Target, a BrnT family toxin from Alphaproteobacteria: MDDRWTWDPIKAERNLAKHRVSFELAALVFQDPMQLTFDDPERSEMRFRTLGSVGGAVLVVAHTCPTETEPGRIISARRATPRERRMYHEKP

Starting design, a 63-residue minibinder: MSDKEFMKWASKEYRKFVRRLEKGEASLEDMLELAEEFRKKSKSKMLAKFFINKLRTAVYFYL

Predicted complex (target, then binder):
């Protein structure tokens, strides 16, 4: 188990309805050794976006960073755009 | 270094590194050196992993 991720269940329901991506699936992105992680400076140093593959789909997950004392939180998740998929699959 | 202190320090170092990459003044070797500092100074493997992954992501797009 050792799952370091948590989330607001109301946000998870809204995200599933809007984007058709469950937060359970989104959490699997962090097991992708090829994941790409970007800064989200407009929000805070505690917020990031991670791009990764789960079951052949490339997802973009907005999240906080887990620490020794607190789990990371998943805030939103969606499928990658064609441009983001190219970023993930193809080196420029 | 506490996790909060590490996150502040590592974010600053990351931004400095990205600016050097944008100017063509950083190398893969510079990325590897900074990644090792992240590993050494973080008490949390997860925190180090995410910040190292940010470095790797930056190199991927600029080099």
């Amino acid at each position: 188990m050792d799952d370091r991720w948590t989330w607001d269940p109301i946000k998870a329901e809204r995200n599933l309805a809007k984007h058709r991506v469950s937060f359970e699936l989104a959490a699997l992105v962090f097991q992708d050794p090829m994941q790409l992680t970007f800064d989200d400076p407009e929000r805070s140093e505690m917020r990031f976006r991670t791009l990764g593959s789960v079951g052949g789909a490339v997802l973009v997950v907005a999240h906080t960073c887990p620490t020794e004392t607190e789990p990371g939180r998943i805030i939103s998740a969606r499928r990658a755009t064609p441009r983001e998929r190219r970023m993930y699959h193809e080196k420029p | 270094m506490s996790d909060k202190e590490f996150m502040k320090w590592a974010s600053k170092e990351y931004r400095k590194f990205v600016r050097r990459l944008e100017k063509g003044e950083a190398s893969l070797e510079d990325m590897l050196e900074l990644a090792e500092e992240f590993r050494k100074k973080s008490k949390s493997k997860m925190l180090a992993k995410f910040f190292i992954n940010k470095l790797r992501t930056a190199v991927y797009f600029y080099l």

The binder's third helix lay along the target's L36–D39 strand and over nearby F48 and H63. One end reached the target's C65–E68 loop, and the other its C-terminal stretch, M87–P92. All structures and binding changes here came from a computational model, with nothing measured. Each variant was made from the best design so far, called the baseline.

## Variant 1: T57S/Y60R

Binder T57 touched target L36 and F38 and hydrogen-bonded to the T37 backbone, while Y60 bonded to the backbones of target M87, E90 and K91. Computed binding for T57S/Y60R was about unaltered, so the baseline stayed. Serine kept the backbone bond but, lacking threonine's methyl, lost F38. Arginine rested on target L36 without tyrosine's bonds, suggesting that these were dispensable here.

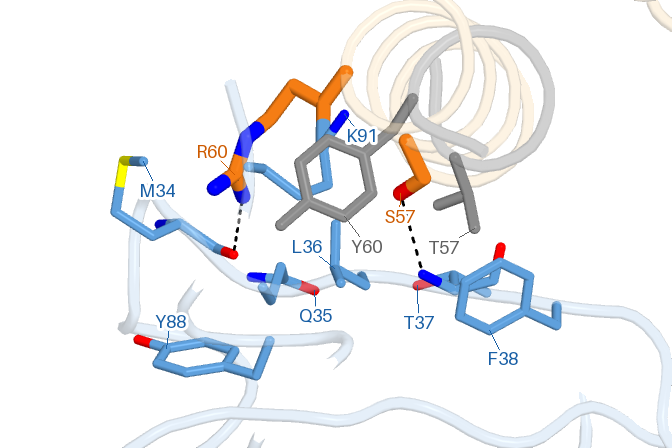
T57S/Y60R near target L36, T37, F38 and K91, with old side chains gray, new ones orange and target residues blue. Dashes in these pictures mark polar contacts in a single prediction; the text goes by what most predictions agree on, which may be fewer bonds.

## Variant 2: L47Y/Y60E

Binder L47 sat against target C65, and Y60 engaged the target's C-terminal backbone. The model said L47Y/Y60E left binding roughly unchanged, and the pair was not kept. The variant could not be placed reliably, so no contacts explained the result.

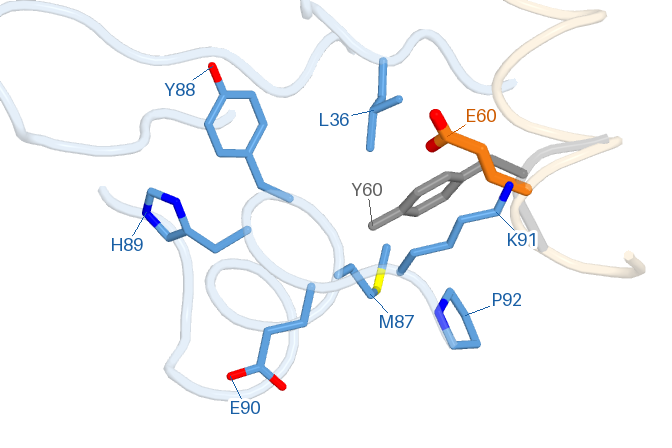
Y60E overlaid on the baseline pose, near target L36 and M87–P92.

## Variant 3: S11H

S11, in the binder's first helix, only grazed target E45. With S11H, the binder was predicted to bind much as before, and the baseline stood. Histidine formed a hydrogen bond to target D39, but binder K49 lost its bond to the target F30 backbone, possibly an even trade.

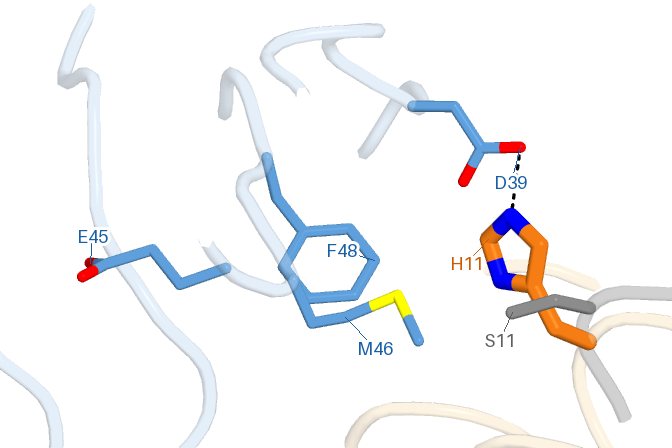
S11H beside target D39, E45, M46 and F48.

## Variant 4: M46S/F51L

Binder M46 leaned on target P66, and F51 on target F48. The predicted bottom line on M46S/F51L was binding little affected, and neither substitution was retained. The pose shifted, with S46 meeting target T67 and L51 finding no consistent partner. The rearrangement may have compensated for the smaller side chains.

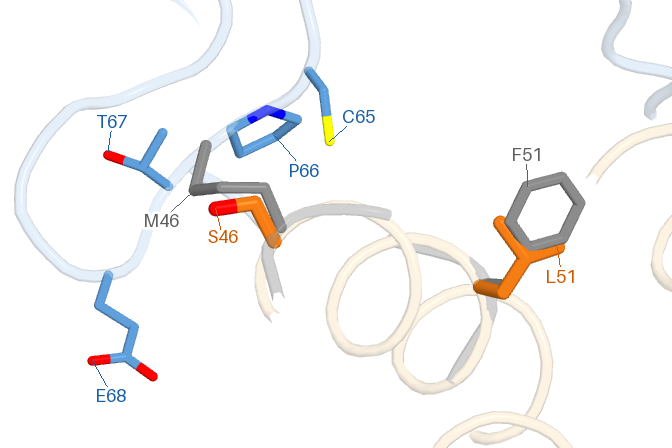
M46S/F51L near target C65–E68, with the old binder overlaid on the new pose.

## Variant 5: K54L/F61I

Binder K54 lay across target T37 and F48 and formed a salt bridge with D39. Binder F61 touched target F38, M87 and P92. The computation for K54L/F61I gave tighter binding, making this the baseline.

L54 gave up the salt bridge but kept T37 and F48 and added F38, while I61 retained only F38. Leucine plausibly suited this largely nonpolar patch because it could be buried without stripping water from a charge. Neither substitution was tried alone, so the credit belonged to the pair.

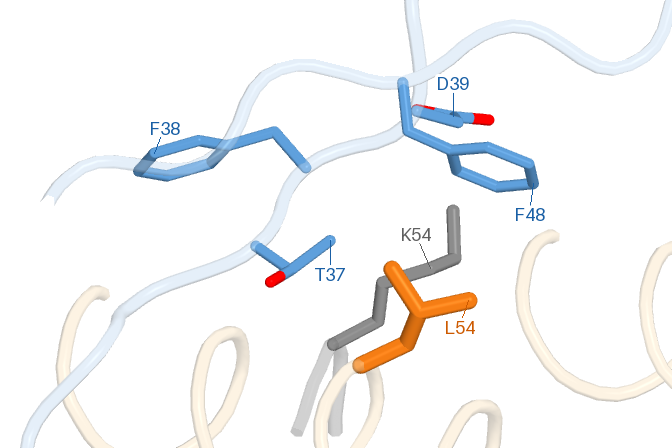
K54L among target T37, F38, D39 and F48.

## Variant 6: F50Y

Binder F50 now contacted target T37, F48, H63, C65 and P66. According to the model, F50Y left the interface about as strong, so it was not adopted. The added hydroxyl bonded to the target's D3, and the ring exchanged T37 and F48 for target D3 and F30. Those gains and losses probably balanced.

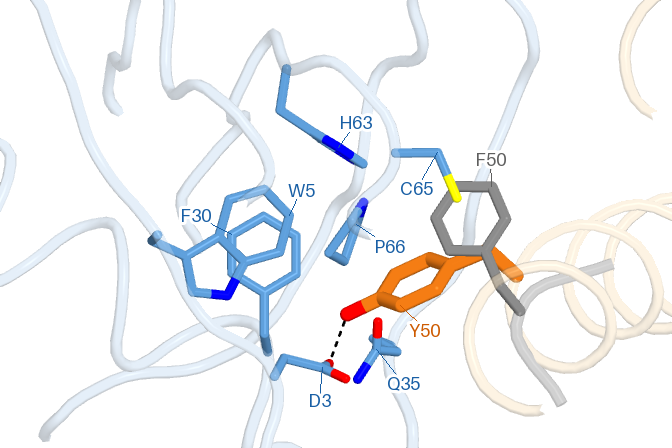
F50Y with target D3, F30, H63, C65 and P66.

## Variant 7: F50L

The same binder ring, spanning the target's strands and loop, was next replaced by leucine. Carrying F50L, the binder was expected to bind more readily, and the substitution joined K54L/F61I in the baseline.

L50 touched only target F48 and C65, but binder D3 regained target T67 and binder L47 regained C65. A smaller hydrophobic side chain may have let its neighbors settle against the loop.

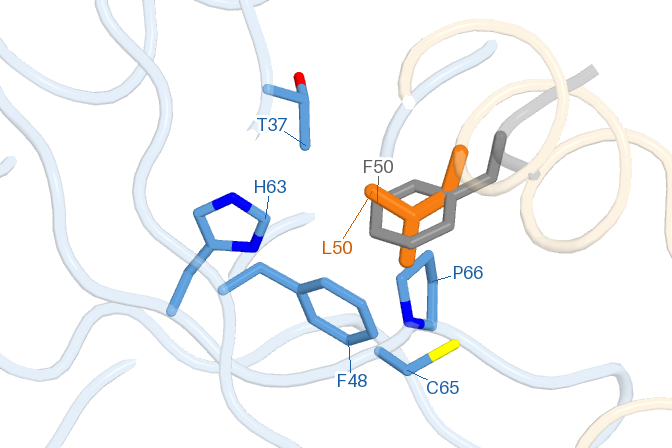
F50L with target T37, F48, H63, C65 and P66.

## Variant 8: T57N

Binder T57 nestled against target L36, T37 and F38 while bonding to the T37 backbone. The verdict on T57N was far poorer predicted binding, so threonine stayed. No dependable pose emerged. One inference is that asparagine's longer, more polar side chain could not combine close packing with that hydrogen bond.

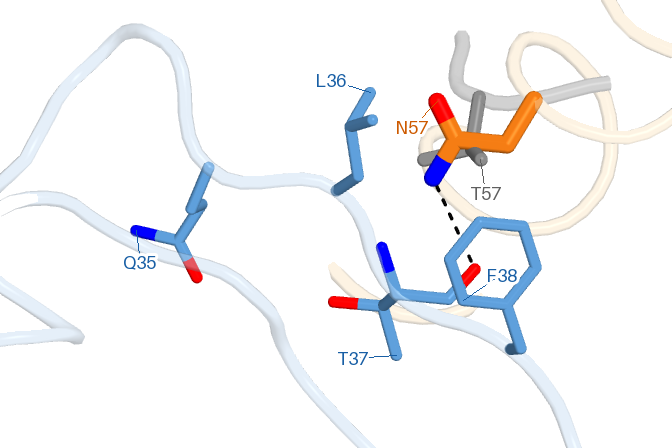
T57N beside target Q35–F38.

## Variant 9: L47F

Binder L47 rested on target C65. Computed binding was weaker for L47F, which was dropped. The ring kept C65 and reached target T67, while binder D3 lost its own T67 contact. Aromatic bulk may have fitted awkwardly, though tyrosine had been tolerated alongside Y60E in the starting design, so size alone was an incomplete explanation.

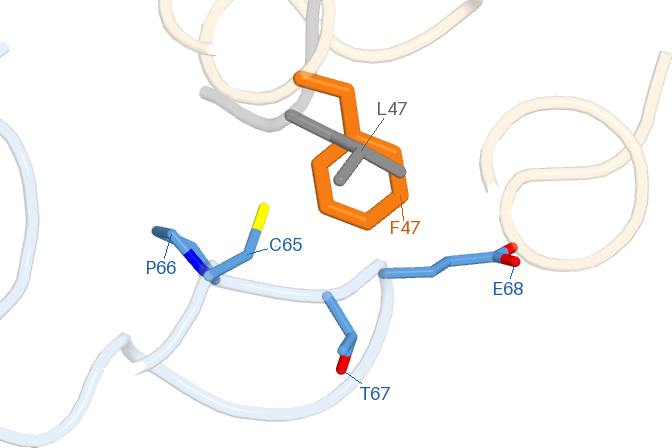
L47F beside target C65–E68.

## Variant 10: D3E/L50F

Binder D3 touched target T67 and bonded to the E68 backbone, while L50 met target F48 and C65. The model indicated that D3E/L50F left binding about level, and the baseline held.

F50 recovered its broader footprint. E3 kept the backbone bond and added one to target T69, but sat near the like charge of E68. Since leucine had beaten phenylalanine in isolation, D3E may have offset the reversal.

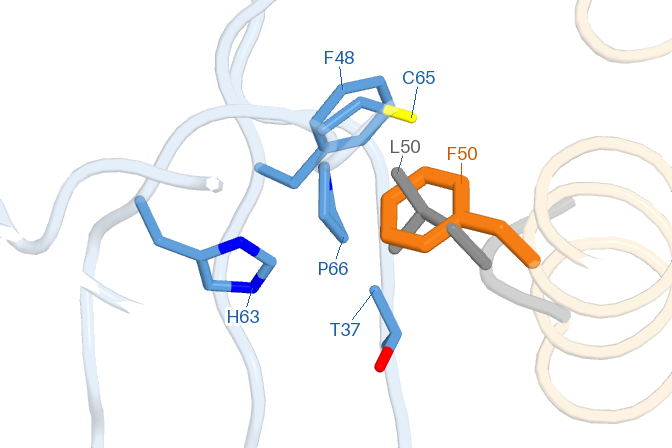
L50F among target T37, F48, H63, C65 and P66.

## Variant 11: L54Y

Binder L54 was tucked against target T37, F38 and F48. With L54Y, the binder was predicted to bind far less readily, and leucine remained. Tyrosine kept F38 and F48 but traded T37 for D39. Its long, rigid ring probably fitted poorly where aliphatic side chains had lain against T37.

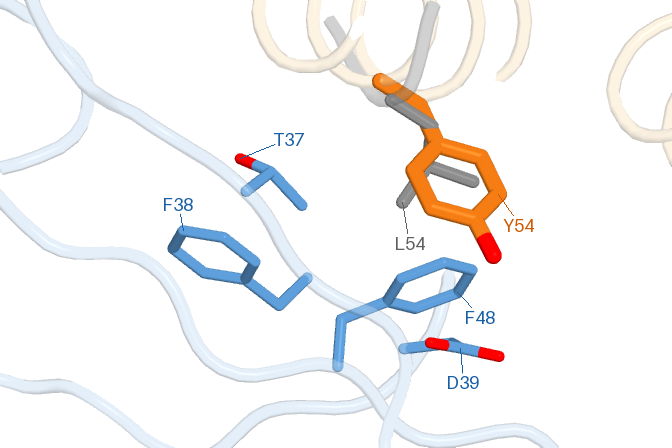
L54Y among target T37, F38, D39 and F48.

## Variant 12: N53Q/L54Y

Binder N53 only brushed target Q35 and T37, next to L54 on its T37, F38 and F48 patch. The modelled result for N53Q/L54Y was much poorer binding, and the pair was discarded. Its placement was too uncertain to give contacts. L54Y had been very costly alone, so it was the likely cause, and glutamine did not rescue it.

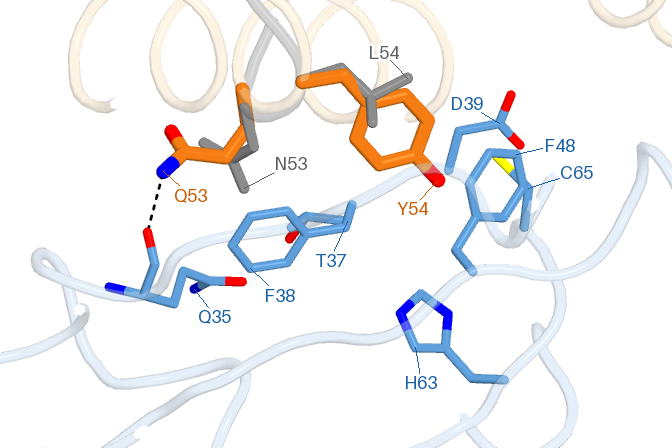
N53Q/L54Y near target Q35, T37, F38, D39 and F48.

## Variant 13: D3S/Y60R

Binder D3 engaged target T67 and E68, while Y60 touched target L36 and bonded to the M87, Y88 and E90 backbones. Computed binding for D3S/Y60R was essentially unaltered, leaving the baseline in place. S3 kept T67 but lost the E68 bond. R60 preserved tyrosine's contacts and added target P92, suggesting that another long hydrogen-bond donor could serve here.

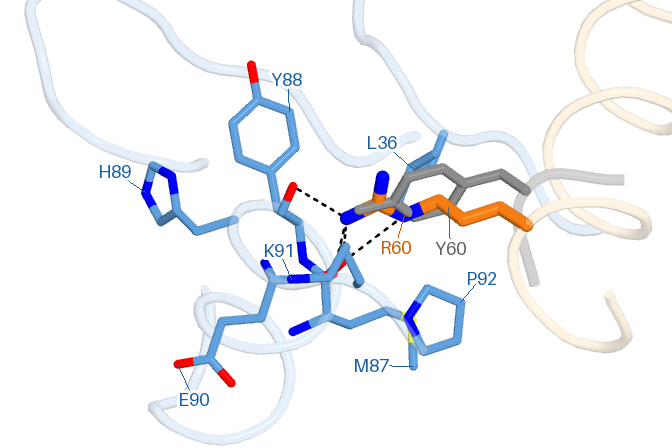
Y60R beside target L36 and M87–P92.

## Variant 14: T57F

Binder T57 still hugged the target's L36–F38 strand, bonded to its backbone. The model said T57F greatly weakened the interface, and it was rejected. No trustworthy pose was available, but phenylalanine has no hydroxyl to make that bond and was probably too large for so close an approach.

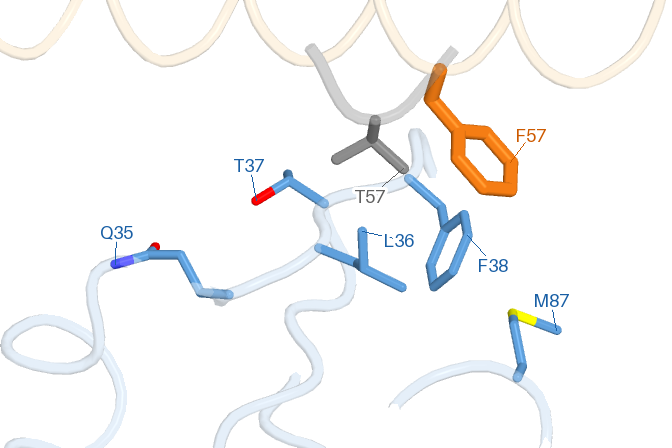
T57F near target Q35–F38 and M87.

## Variant 15: D3R

Binder D3 lay against target T67 with a hydrogen bond to the E68 backbone. Given D3R, the binder was expected to bind less readily, so aspartate stayed.

Arginine kept T67 but lost the bond, and binder S44 lost its packing against target E68. No salt bridge with E68 appeared. Serine had lost the same bond without evident cost in D3S/Y60R, so arginine's bulk or charge may have disturbed the local fit.

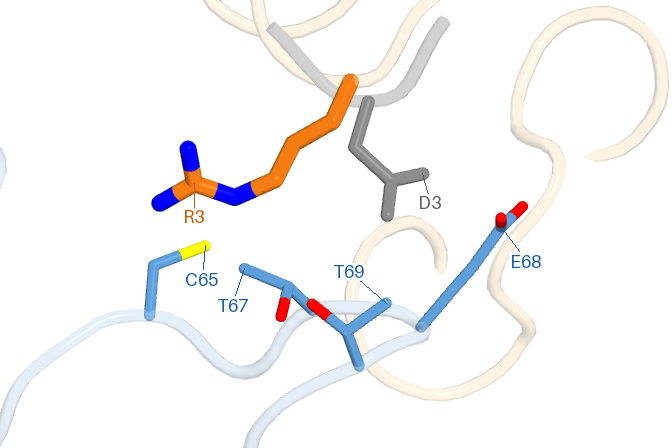
D3R near target C65, T67, E68 and T69.

## Variant 16: L63H

The binder's terminal L63 bonded to target K91 through its backbone. On balance, L63H left predicted binding unaffected and was not carried forward. Histidine merely skimmed target P92, and the K91 bond was gone, suggesting that this terminus contributed little.

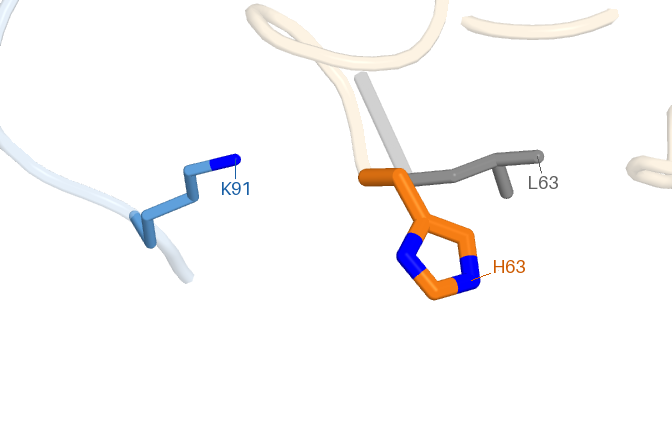
L63H beside target K91.

## Variant 17: L47I/N53R

Binder L47 contacted target C65, and N53 scarcely reached target Q35 and T37. The computation for L47I/N53R gave much tighter binding, and this became the baseline.

I47 touched both C65 and T67 on the target, and R53 lay against Q35 and T37. Binder S44 and the K45 backbone gained hydrogen bonds to target E68, and binder M46 reached T67 as binder D3 left it. Isoleucine's branching may have seated the helix better against the loop, while arginine's length likely provided reach that asparagine lacked. Their separate contributions remained unknown.

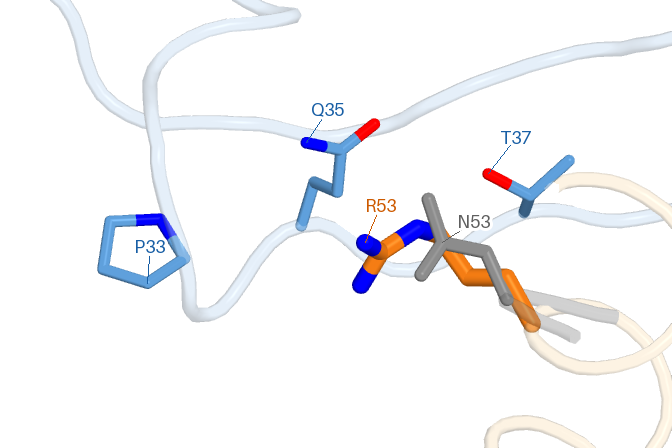
N53R near target P33, Q35 and T37.

## What the predictions favored

The best design carried L47I/F50L/N53R/K54L/F61I and was predicted, with a confidently modelled interface, to bind far better than the start.

Its sequence: MSDKEFMKWASKEYRKFVRRLEKGEASLEDMLELAEEFRKKSKSKMIAKLFIRLLRTAVYIYL

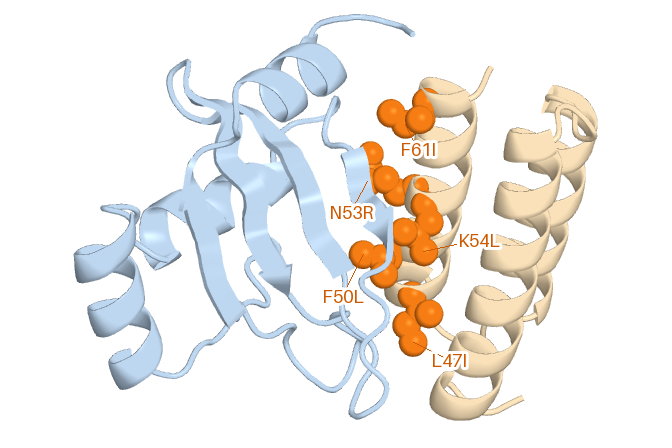
The whole final complex, with the target pale blue, the binder pale orange and substituted side chains as orange spheres.

The binder's third helix carried most of the interface. The predictions favored medium-sized aliphatic side chains along it: isoleucine at 47 against target C65 and T67, leucines at 50 and 54 around target F48, and isoleucine at 61 against target F38 and M87. They also favored a long arginine at 53, across target Q35 and T37. Only F50L earned its place alone, as the others arrived in pairs.

Binder position 57 appeared to need a small hydroxyl side chain bonding to the target T37 backbone, with threonine retained and serine tolerated in a paired variant. Binder positions 11, 60 and 63 were more permissive. The substitutions to avoid in the binder, by these predictions, were phenylalanine at 47, arginine at 3 and, above all, tyrosine at 54 and asparagine or phenylalanine at 57.